Interviewer: The target is a C40 family peptidase from Leptotrichia: MTSSGAASTAVRDQIISFAQTKLGSPYVWGATGPNTFDCSGFVGYVFKKAANVSLPRVSSSQATFKPRISSMNMTKGDLVFFETTGKGRISHVGIYMGNRQFIHASSGSRRVTVSSLDSNFYNKTFRWAINPFSS

The starting binder is a nanobody, numbered sequentially along its chain: DVQLVESGGGLVQAGGSLGLSCAASGTISKILEMGWYRQAPGKQREMVATSASDGTLAYADSAKGRFTISRDNAKNTVYLQMNSLKPEDTAVYYCNYVLRIAPEEYEDYWGQGTQVTVSS

Predicted complex (target, then binder):
């Protein structure tokens, strides 16, 4: 159901608030929560628990869950996708928090953390975003 | 190596049903996810449905309520049952398997596609 902007904003706030409760949780490849995560496992866990949305398991599949949107049209709760391995496919995902920041389970930081889309690494590896609630 | 073979495509009238299957052969390591994607002429390939090894299912909005993904792990086969088909469902349908090939490494495999055409 697409409703007023207030309903969409409320669900997106719930997603961000719940995601933030997991800050510092260890990164473990293959993990899907509740206490350890990989990048796509974290996003999947948050969306299932906070919004009852079932996302695909791997980041490359998550990146095709909905149509791509421009980085100029992102709002908090959207998903942001990166190609970080040089293999030409999506390999990383996070949840956009607004202000060019995103929360994600980072293998480099070994934990759930907040990073900036303006950092050199994430700016260069960014590929596209999706609105997980679009119809 | 891994080969994926789709079958079950064809021509069907609007409102009809069609079942797709995709069998994997070769050296099949641990499967993380199986999925169906589609691509209509001039459009991006889009996800239709995925089935993860942990039982998680995901569906595109266009598929919800009409399509059902299922799997037979003993046969390394994924299925897509498509009901209430519409002309908008006309596309080449591809299966995709994501396999774990090393402790922190996985690889995507894709079929060559099967055409589904829905006539009005």
């Amino acid at each position: 159901m697409t409703s007023s902007g207030a309903a969409s904003t409320a669900v997106r706030d719930q997603i961000i608030s719940f995601a933030q409760t997991k800050l510092g949780s260890p990164y473990v490849w293959g993990a899907t929560g509740p206490n350890t995560f990989d990048c796509s496992g974290f996003v999947g866990y948050v969306f299932k628990k906070a919004a009852n949305v079932s996302l695909p398991r791997v980041s490359s599949s998550q990146a095709t869950f909905k149509p791509r949107i421009s980085s100029m049209n992102m709002t908090k709760g959207d998903l942001v996708f990166f190609e970080t391995t040089g293999k030409g496919r999506i390999s990383h995902v996070g949840i956009y928090m607004g202000n060019r920041q995103f929360i994600h389970a980072s293998s480099g930081s070994r934990r759930v953390t907040v990073s900036s889309l303006d950092s050199n690494f994430y700016n260069k590896t960014f590929r596209w975003a999706i609105n997980p609630f679009s119809s | 190596d891994v080969q994926l073979v789709e079958s079950g495509g064809g021509l069907v009238q609007a409102g009809g049903s069609l079942g797709l299957s995709c069998a994997a052969s070769g050296t099949i390591s641990k499967i993380l996810e199986m999925g169906w994607y589609r691509q209509a002429p001039g459009k991006q390939r889009e996800m239709v449905a995925t089935s993860a090894s942990d039982g998680t299912l995901a569906y595109a909005d266009s598929a919800k309520g009409r399509f059902t993904i299922s799997r037979d792990n003993a046969k390394n086969t994924v299925y897509l049952q498509m009901n209430s088909l519409k002309p908008e469902d006309t596309a080449v349908y591809y299966c995709n398997y994501v396999l774990r090939i090393a402790p922190e490494e996985y690889e995507d495999y894709w079929g060559q596609g099967t055409q589904v055409t829905v006539s009005s």

Where do they meet?

Designer: The site spans the target's loop residues Trp29, Leu55 to Val58, Lys66, Lys87 and Arg89, and a helical stretch including Ser61, Thr64 and Phe65. All three nanobody CDR loops take part, along with its framework. The structures and effects discussed here come from a model, so they are plausible but untested. Each round is compared with the parent, meaning the best design so far.

Interviewer: What does Asp108Glu do in CDR3?

Designer: Predicted binding stays about the same. Asp108 forms a salt bridge with the target's Arg89. The longer glutamate keeps it, lies against that arginine and adds a hydrogen bond to the target's Ser60, but the extra contacts bring no clear gain. Aspartate stays.

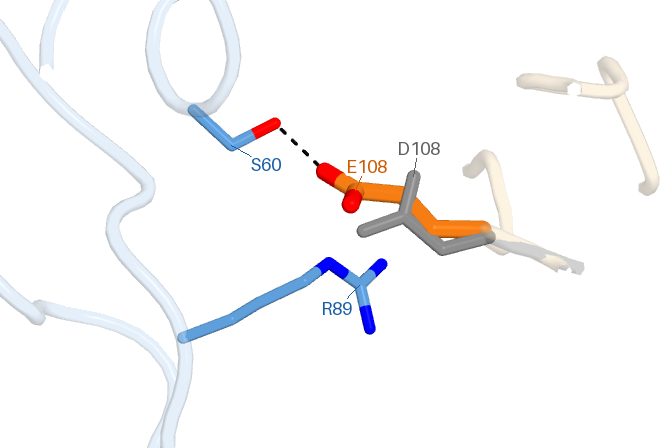
Asp108Glu beside target Ser60 and Arg89, with the old side chain gray, the new one orange and target residues blue. The close-ups each come from a single predicted structure, whose polar contacts are dashed; a bond that most other predictions lack is treated as absent in the text.

Interviewer: And Ala58Ile, in CDR2?

Designer: It is predicted to bind far worse. Ala58 rests against the target's Leu55 and Pro56, whereas with isoleucine the model finds no reliable placement for the nanobody. A hydrophobic patch can suit isoleucine, but this one may lack the room.

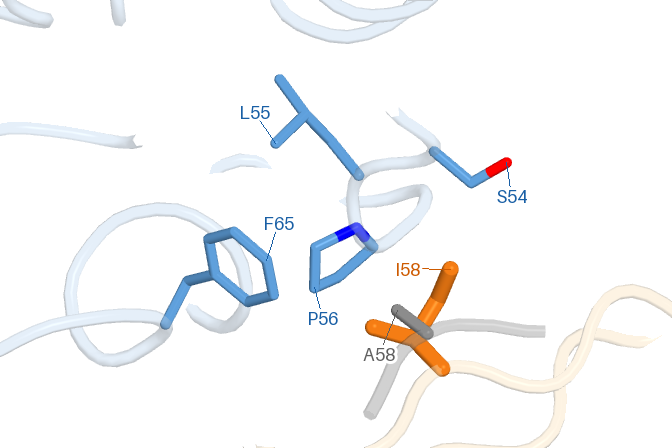
Ala58Ile with target Ser54, Leu55, Pro56 and Phe65.

Interviewer: What about Ala58Asn?

Designer: Predicted binding again falls sharply, and the docking is uncertain. Asparagine puts a polar amide where alanine's methyl meets the target's Leu55 and Pro56. Both replacements are larger than alanine, which suggests size is the shared problem. Ala58 stays.

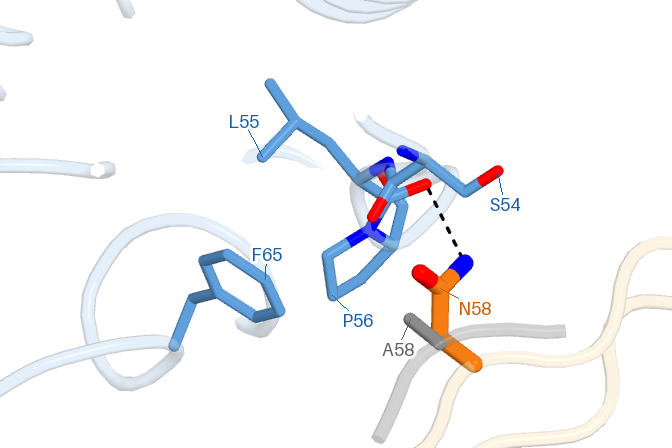
Ala58Asn with target Ser54, Leu55, Pro56 and Phe65.

Interviewer: How does Glu33Asp fare in CDR1?

Designer: Far worse, the model predicts. Glu33 hydrogen-bonds to the target's Arg57 backbone and to Ser61, while the variant has no dependable bound arrangement. Aspartate keeps the charge but is one carbon shorter, so it probably cannot span those partners.

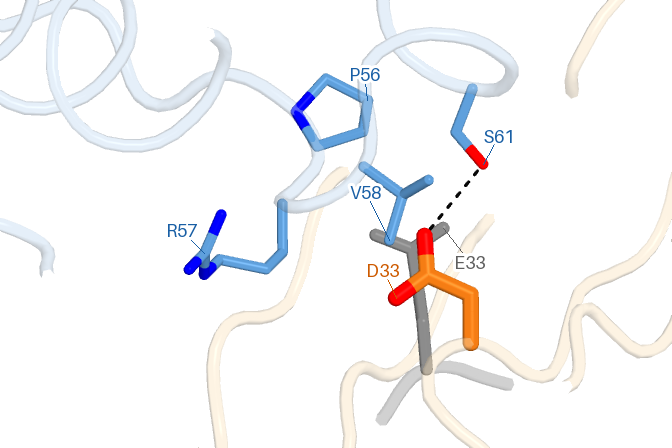
Glu33Asp with target Pro56, Arg57, Val58 and Ser61.

Interviewer: What happens with Asp108Gly?

Designer: This one is predicted to bind better, and becomes the parent. The salt bridge to the target's Arg89 disappears and glycine makes no lasting contact, so the contacts do not explain the gain. Glycine may let CDR3 adopt a shape that neither acidic residue favors.

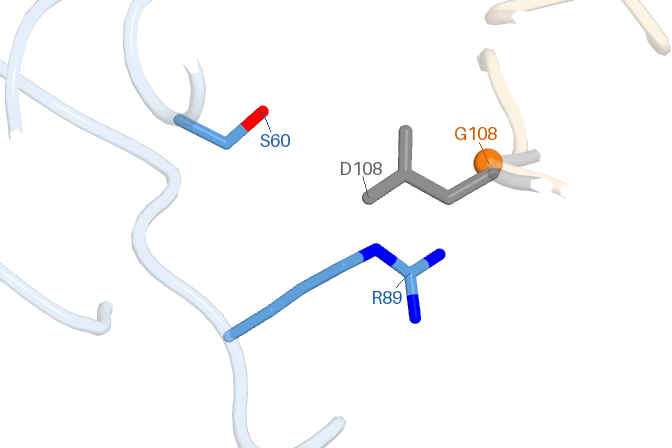
Asp108Gly with target Ser60 and Arg89.

Interviewer: And Asp54Ser, in CDR2?

Designer: The prediction is much worse binding, with no trustworthy placement. Asp54 only grazes the target's Thr32 and Arg57, so direct contact hardly accounts for that. Its negative charge might matter near the arginine, or it might support the shape of CDR2.

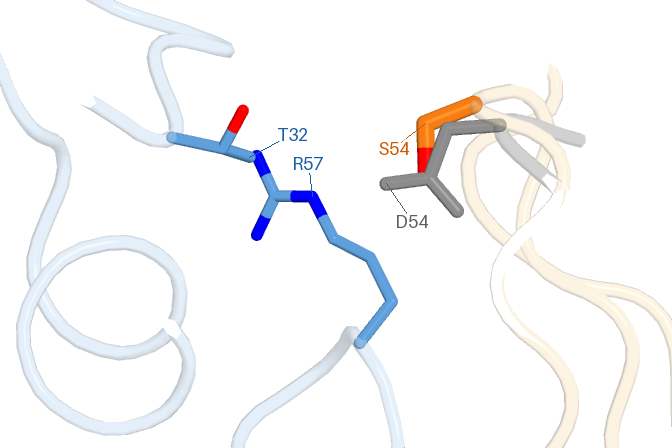
Asp54Ser with target Thr32 and Arg57.

Interviewer: What does Glu104Gln do in CDR3?

Designer: It is predicted to bind worse. Both side chains lie against the target's Trp29, so the contacts offer no explanation. Glutamine is similar in size but neutral, which hints that negative charge helps on this arginine- and lysine-bearing surface.

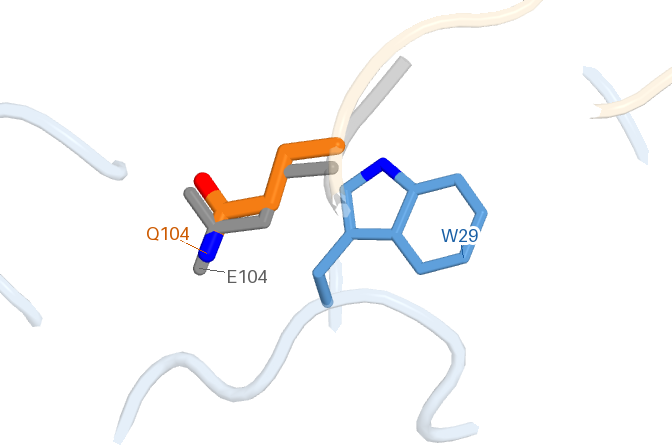
Glu104Gln with target Trp29.

Interviewer: What about Glu33Ala?

Designer: Much worse binding is expected. In this parent, Glu33 touches the target's Arg57 and hydrogen-bonds to the backbone of Arg57 and Val58, as well as to Ser61. Alanine's methyl cannot make such bonds, which likely explains why the model cannot settle on a complex.

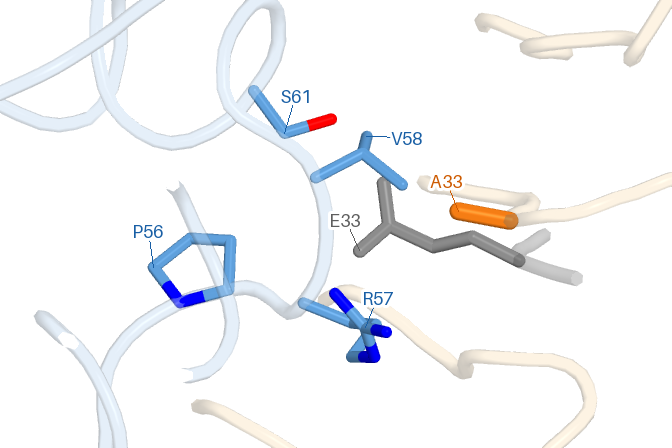
Glu33Ala with target Pro56, Arg57, Val58 and Ser61.

Interviewer: How does Tyr106Arg fare in CDR3?

Designer: It is predicted to bind far worse. Tyr106 now hydrogen-bonds to the target's Ser59, and with arginine the docking becomes unreliable. A positive charge may be unwelcome near the target's own Arg57 and Arg89.

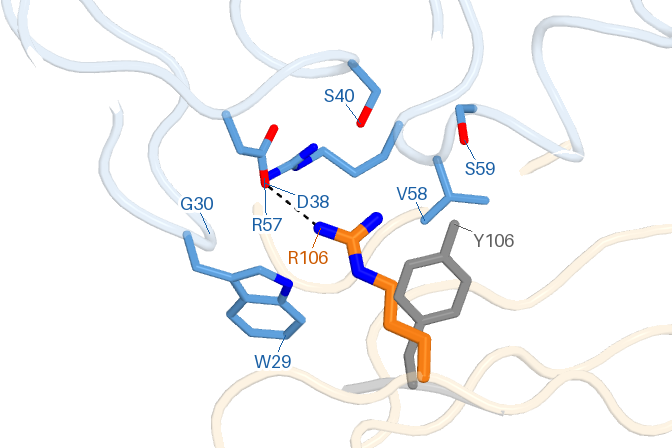
Tyr106Arg with target Trp29, Gly30, Asp38, Ser40, Arg57, Val58 and Ser59.

Interviewer: And Tyr106Trp?

Designer: Worse than the parent, by the prediction. Tryptophan leans on the target's Trp29 and Arg89 and makes a backbone hydrogen bond to Arg89, but the bond to Ser59 is gone. The bulkier ring apparently fails to repay that loss. Tyrosine stays.

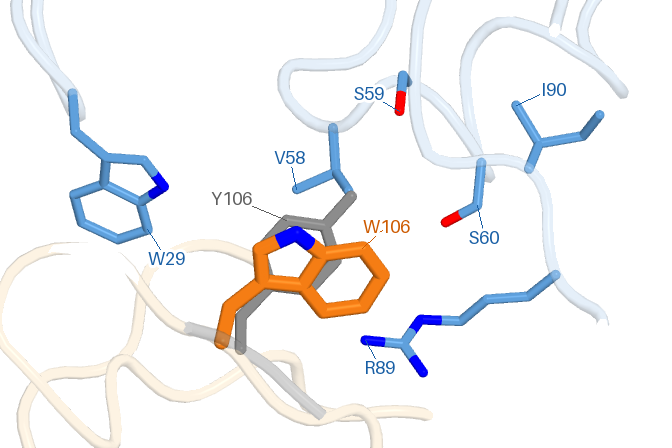
Tyr106Trp with target Trp29, Val58, Ser59, Ser60, Arg89 and Ile90.

Interviewer: What happens with Asp54Thr?

Designer: It too is predicted to bind worse, by a wide margin. Aspartate's faint contact with the target's Thr32 and Arg57 gives way to an uncertain complex. Threonine, like serine, offers a neutral hydroxyl, so the missing carboxylate is a plausible common cause.

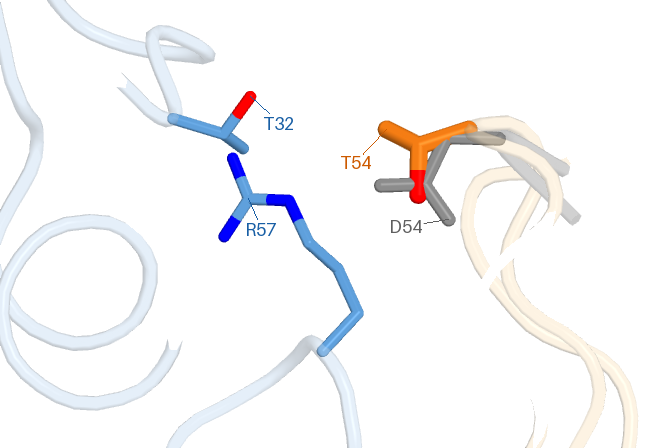
Asp54Thr with target Thr32 and Arg57.

Interviewer: And Thr50Gly, also in CDR2?

Designer: Predicted binding is far worse, and the nanobody's placement is in doubt. Thr50 sits against the target's Pro56. Glycine removes that side chain, probably leaving a gap and perhaps loosening the strand that carries it.

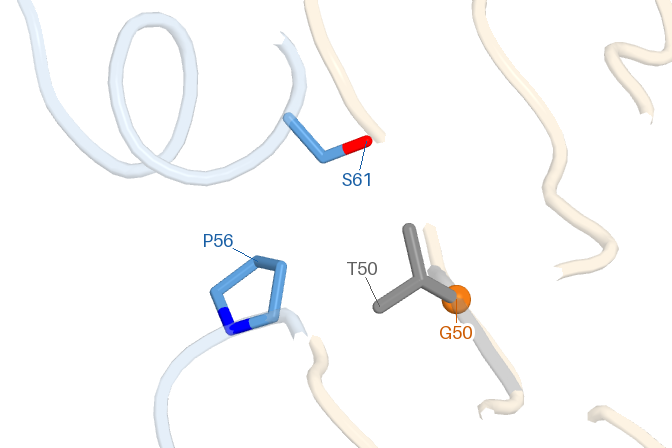
Thr50Gly, laid onto the parent's pose, with target Pro56 and Ser61.

Interviewer: What does Val98Ile do in CDR3?

Designer: The model predicts better binding, so this becomes the parent, carrying Gly108 along. Both residues contact the target's Val58, and isoleucine's extra carbon may fill the space more snugly. Elsewhere, the binder's Tyr37 shifts its hydrogen bond from the target's Ser61 to Thr64, and the binder's Asp54 gains a salt bridge with Arg57. Those adjustments could contribute too.

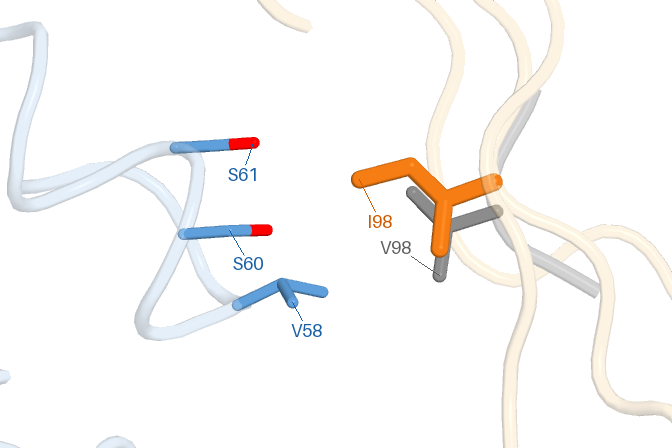
Val98Ile with target Val58, Ser60 and Ser61.

Interviewer: What about Tyr106Glu?

Designer: It is predicted to bind better and is carried forward. In this parent, Tyr106 touches the target's Val58 and makes a backbone hydrogen bond to Arg89. Glutamate trades those for a salt bridge with Arg89, while the binder's Asp54 and Thr56 settle against the target's Arg57. Although arginine and tryptophan belong to an earlier parent, the comparison suggests this position prefers complementary charge to bulk.

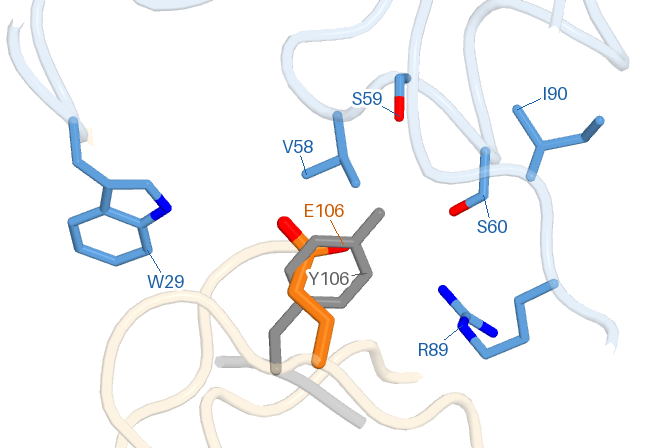
Tyr106Glu with target Trp29, Val58, Ser59, Ser60, Arg89 and Ile90.

Interviewer: How does Glu33Asp fare on this parent?

Designer: Far worse binding is predicted here as well, though now there are contacts to compare. Aspartate still touches the target's Val58 and hydrogen-bonds to Ser61, but loses glutamate's bonds to the backbone of Arg57 and Val58. That points to reach as the requirement, since charge is unchanged.

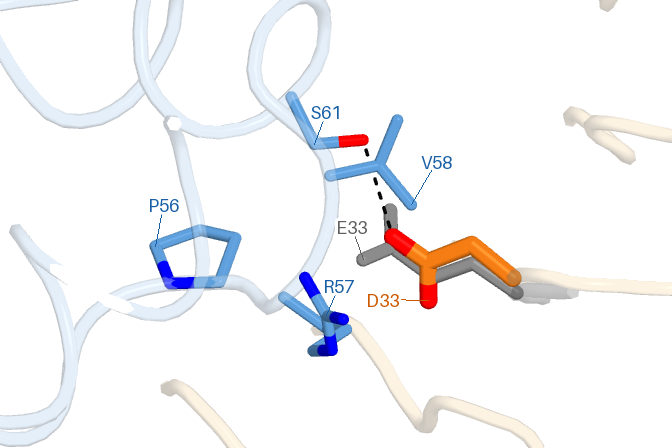
Glu33Asp with target Pro56, Arg57, Val58 and Ser61.

Interviewer: And Leu32Met, in CDR1?

Designer: Predicted binding is essentially unchanged. Leu32 only brushes the target's Val58 in this parent, while the flexible methionine reaches Trp29. That contact brings no evident advantage, so leucine stays.

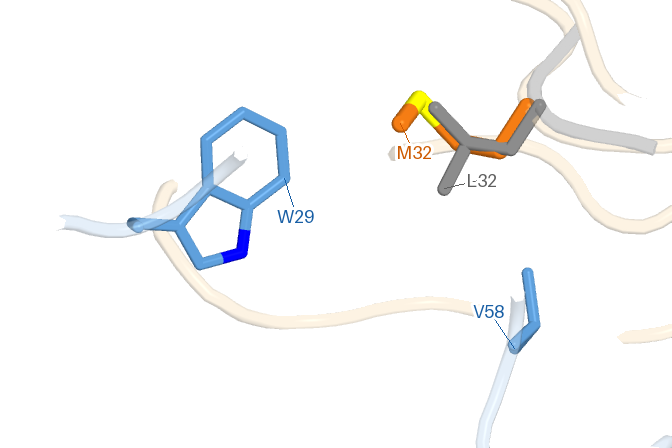
Leu32Met with target Trp29 and Val58.

Interviewer: Which design comes out best overall?

Designer: The one combining Asp108Gly, Val98Ile and Tyr106Glu, all in CDR3. It is predicted to bind far better than the start, and the model is confident in its interface.

Its sequence is: DVQLVESGGGLVQAGGSLGLSCAASGTISKILEMGWYRQAPGKQREMVATSASDGTLAYADSAKGRFTISRDNAKNTVYLQMNSLKPEDTAVYYCNYILRIAPEEEEGYWGQGTQVTVSS

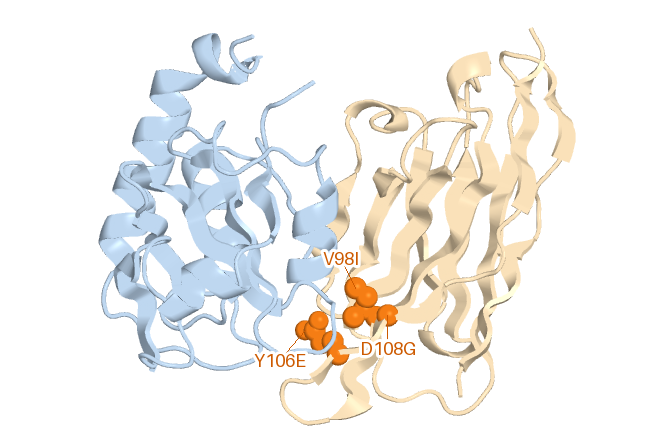
The final complex, with the target pale blue, the binder pale orange and side chains that differ from the start as orange spheres.

Interviewer: So what does this target want from a binder?

Designer: The predictions favor a close fit along the target's Leu55 to Val58. On the binder, that means glutamate at 33, long enough to hydrogen-bond to the target's backbone, a small alanine at 58, threonine at 50 against the proline, and isoleucine at 98 against the valine.

They also favor well-placed acids: the binder's Asp54 by the target's Arg57, Glu106 by Arg89, and Glu104 beside Trp29. A salt bridge is no guarantee, though, since glycine is preferred to an acid at 108.

Other binder contacts are present but untested by mutation. Asp61 and Glu105 pair with the target's Lys66 and Lys87, Tyr37 and Met47 cover its helix, and Arg100 meets its Trp29.

In the binder, the predictions argue against shortening 33, enlarging 58, stripping the side chain from 50, neutralizing 54 or 104, and putting arginine or tryptophan at 106.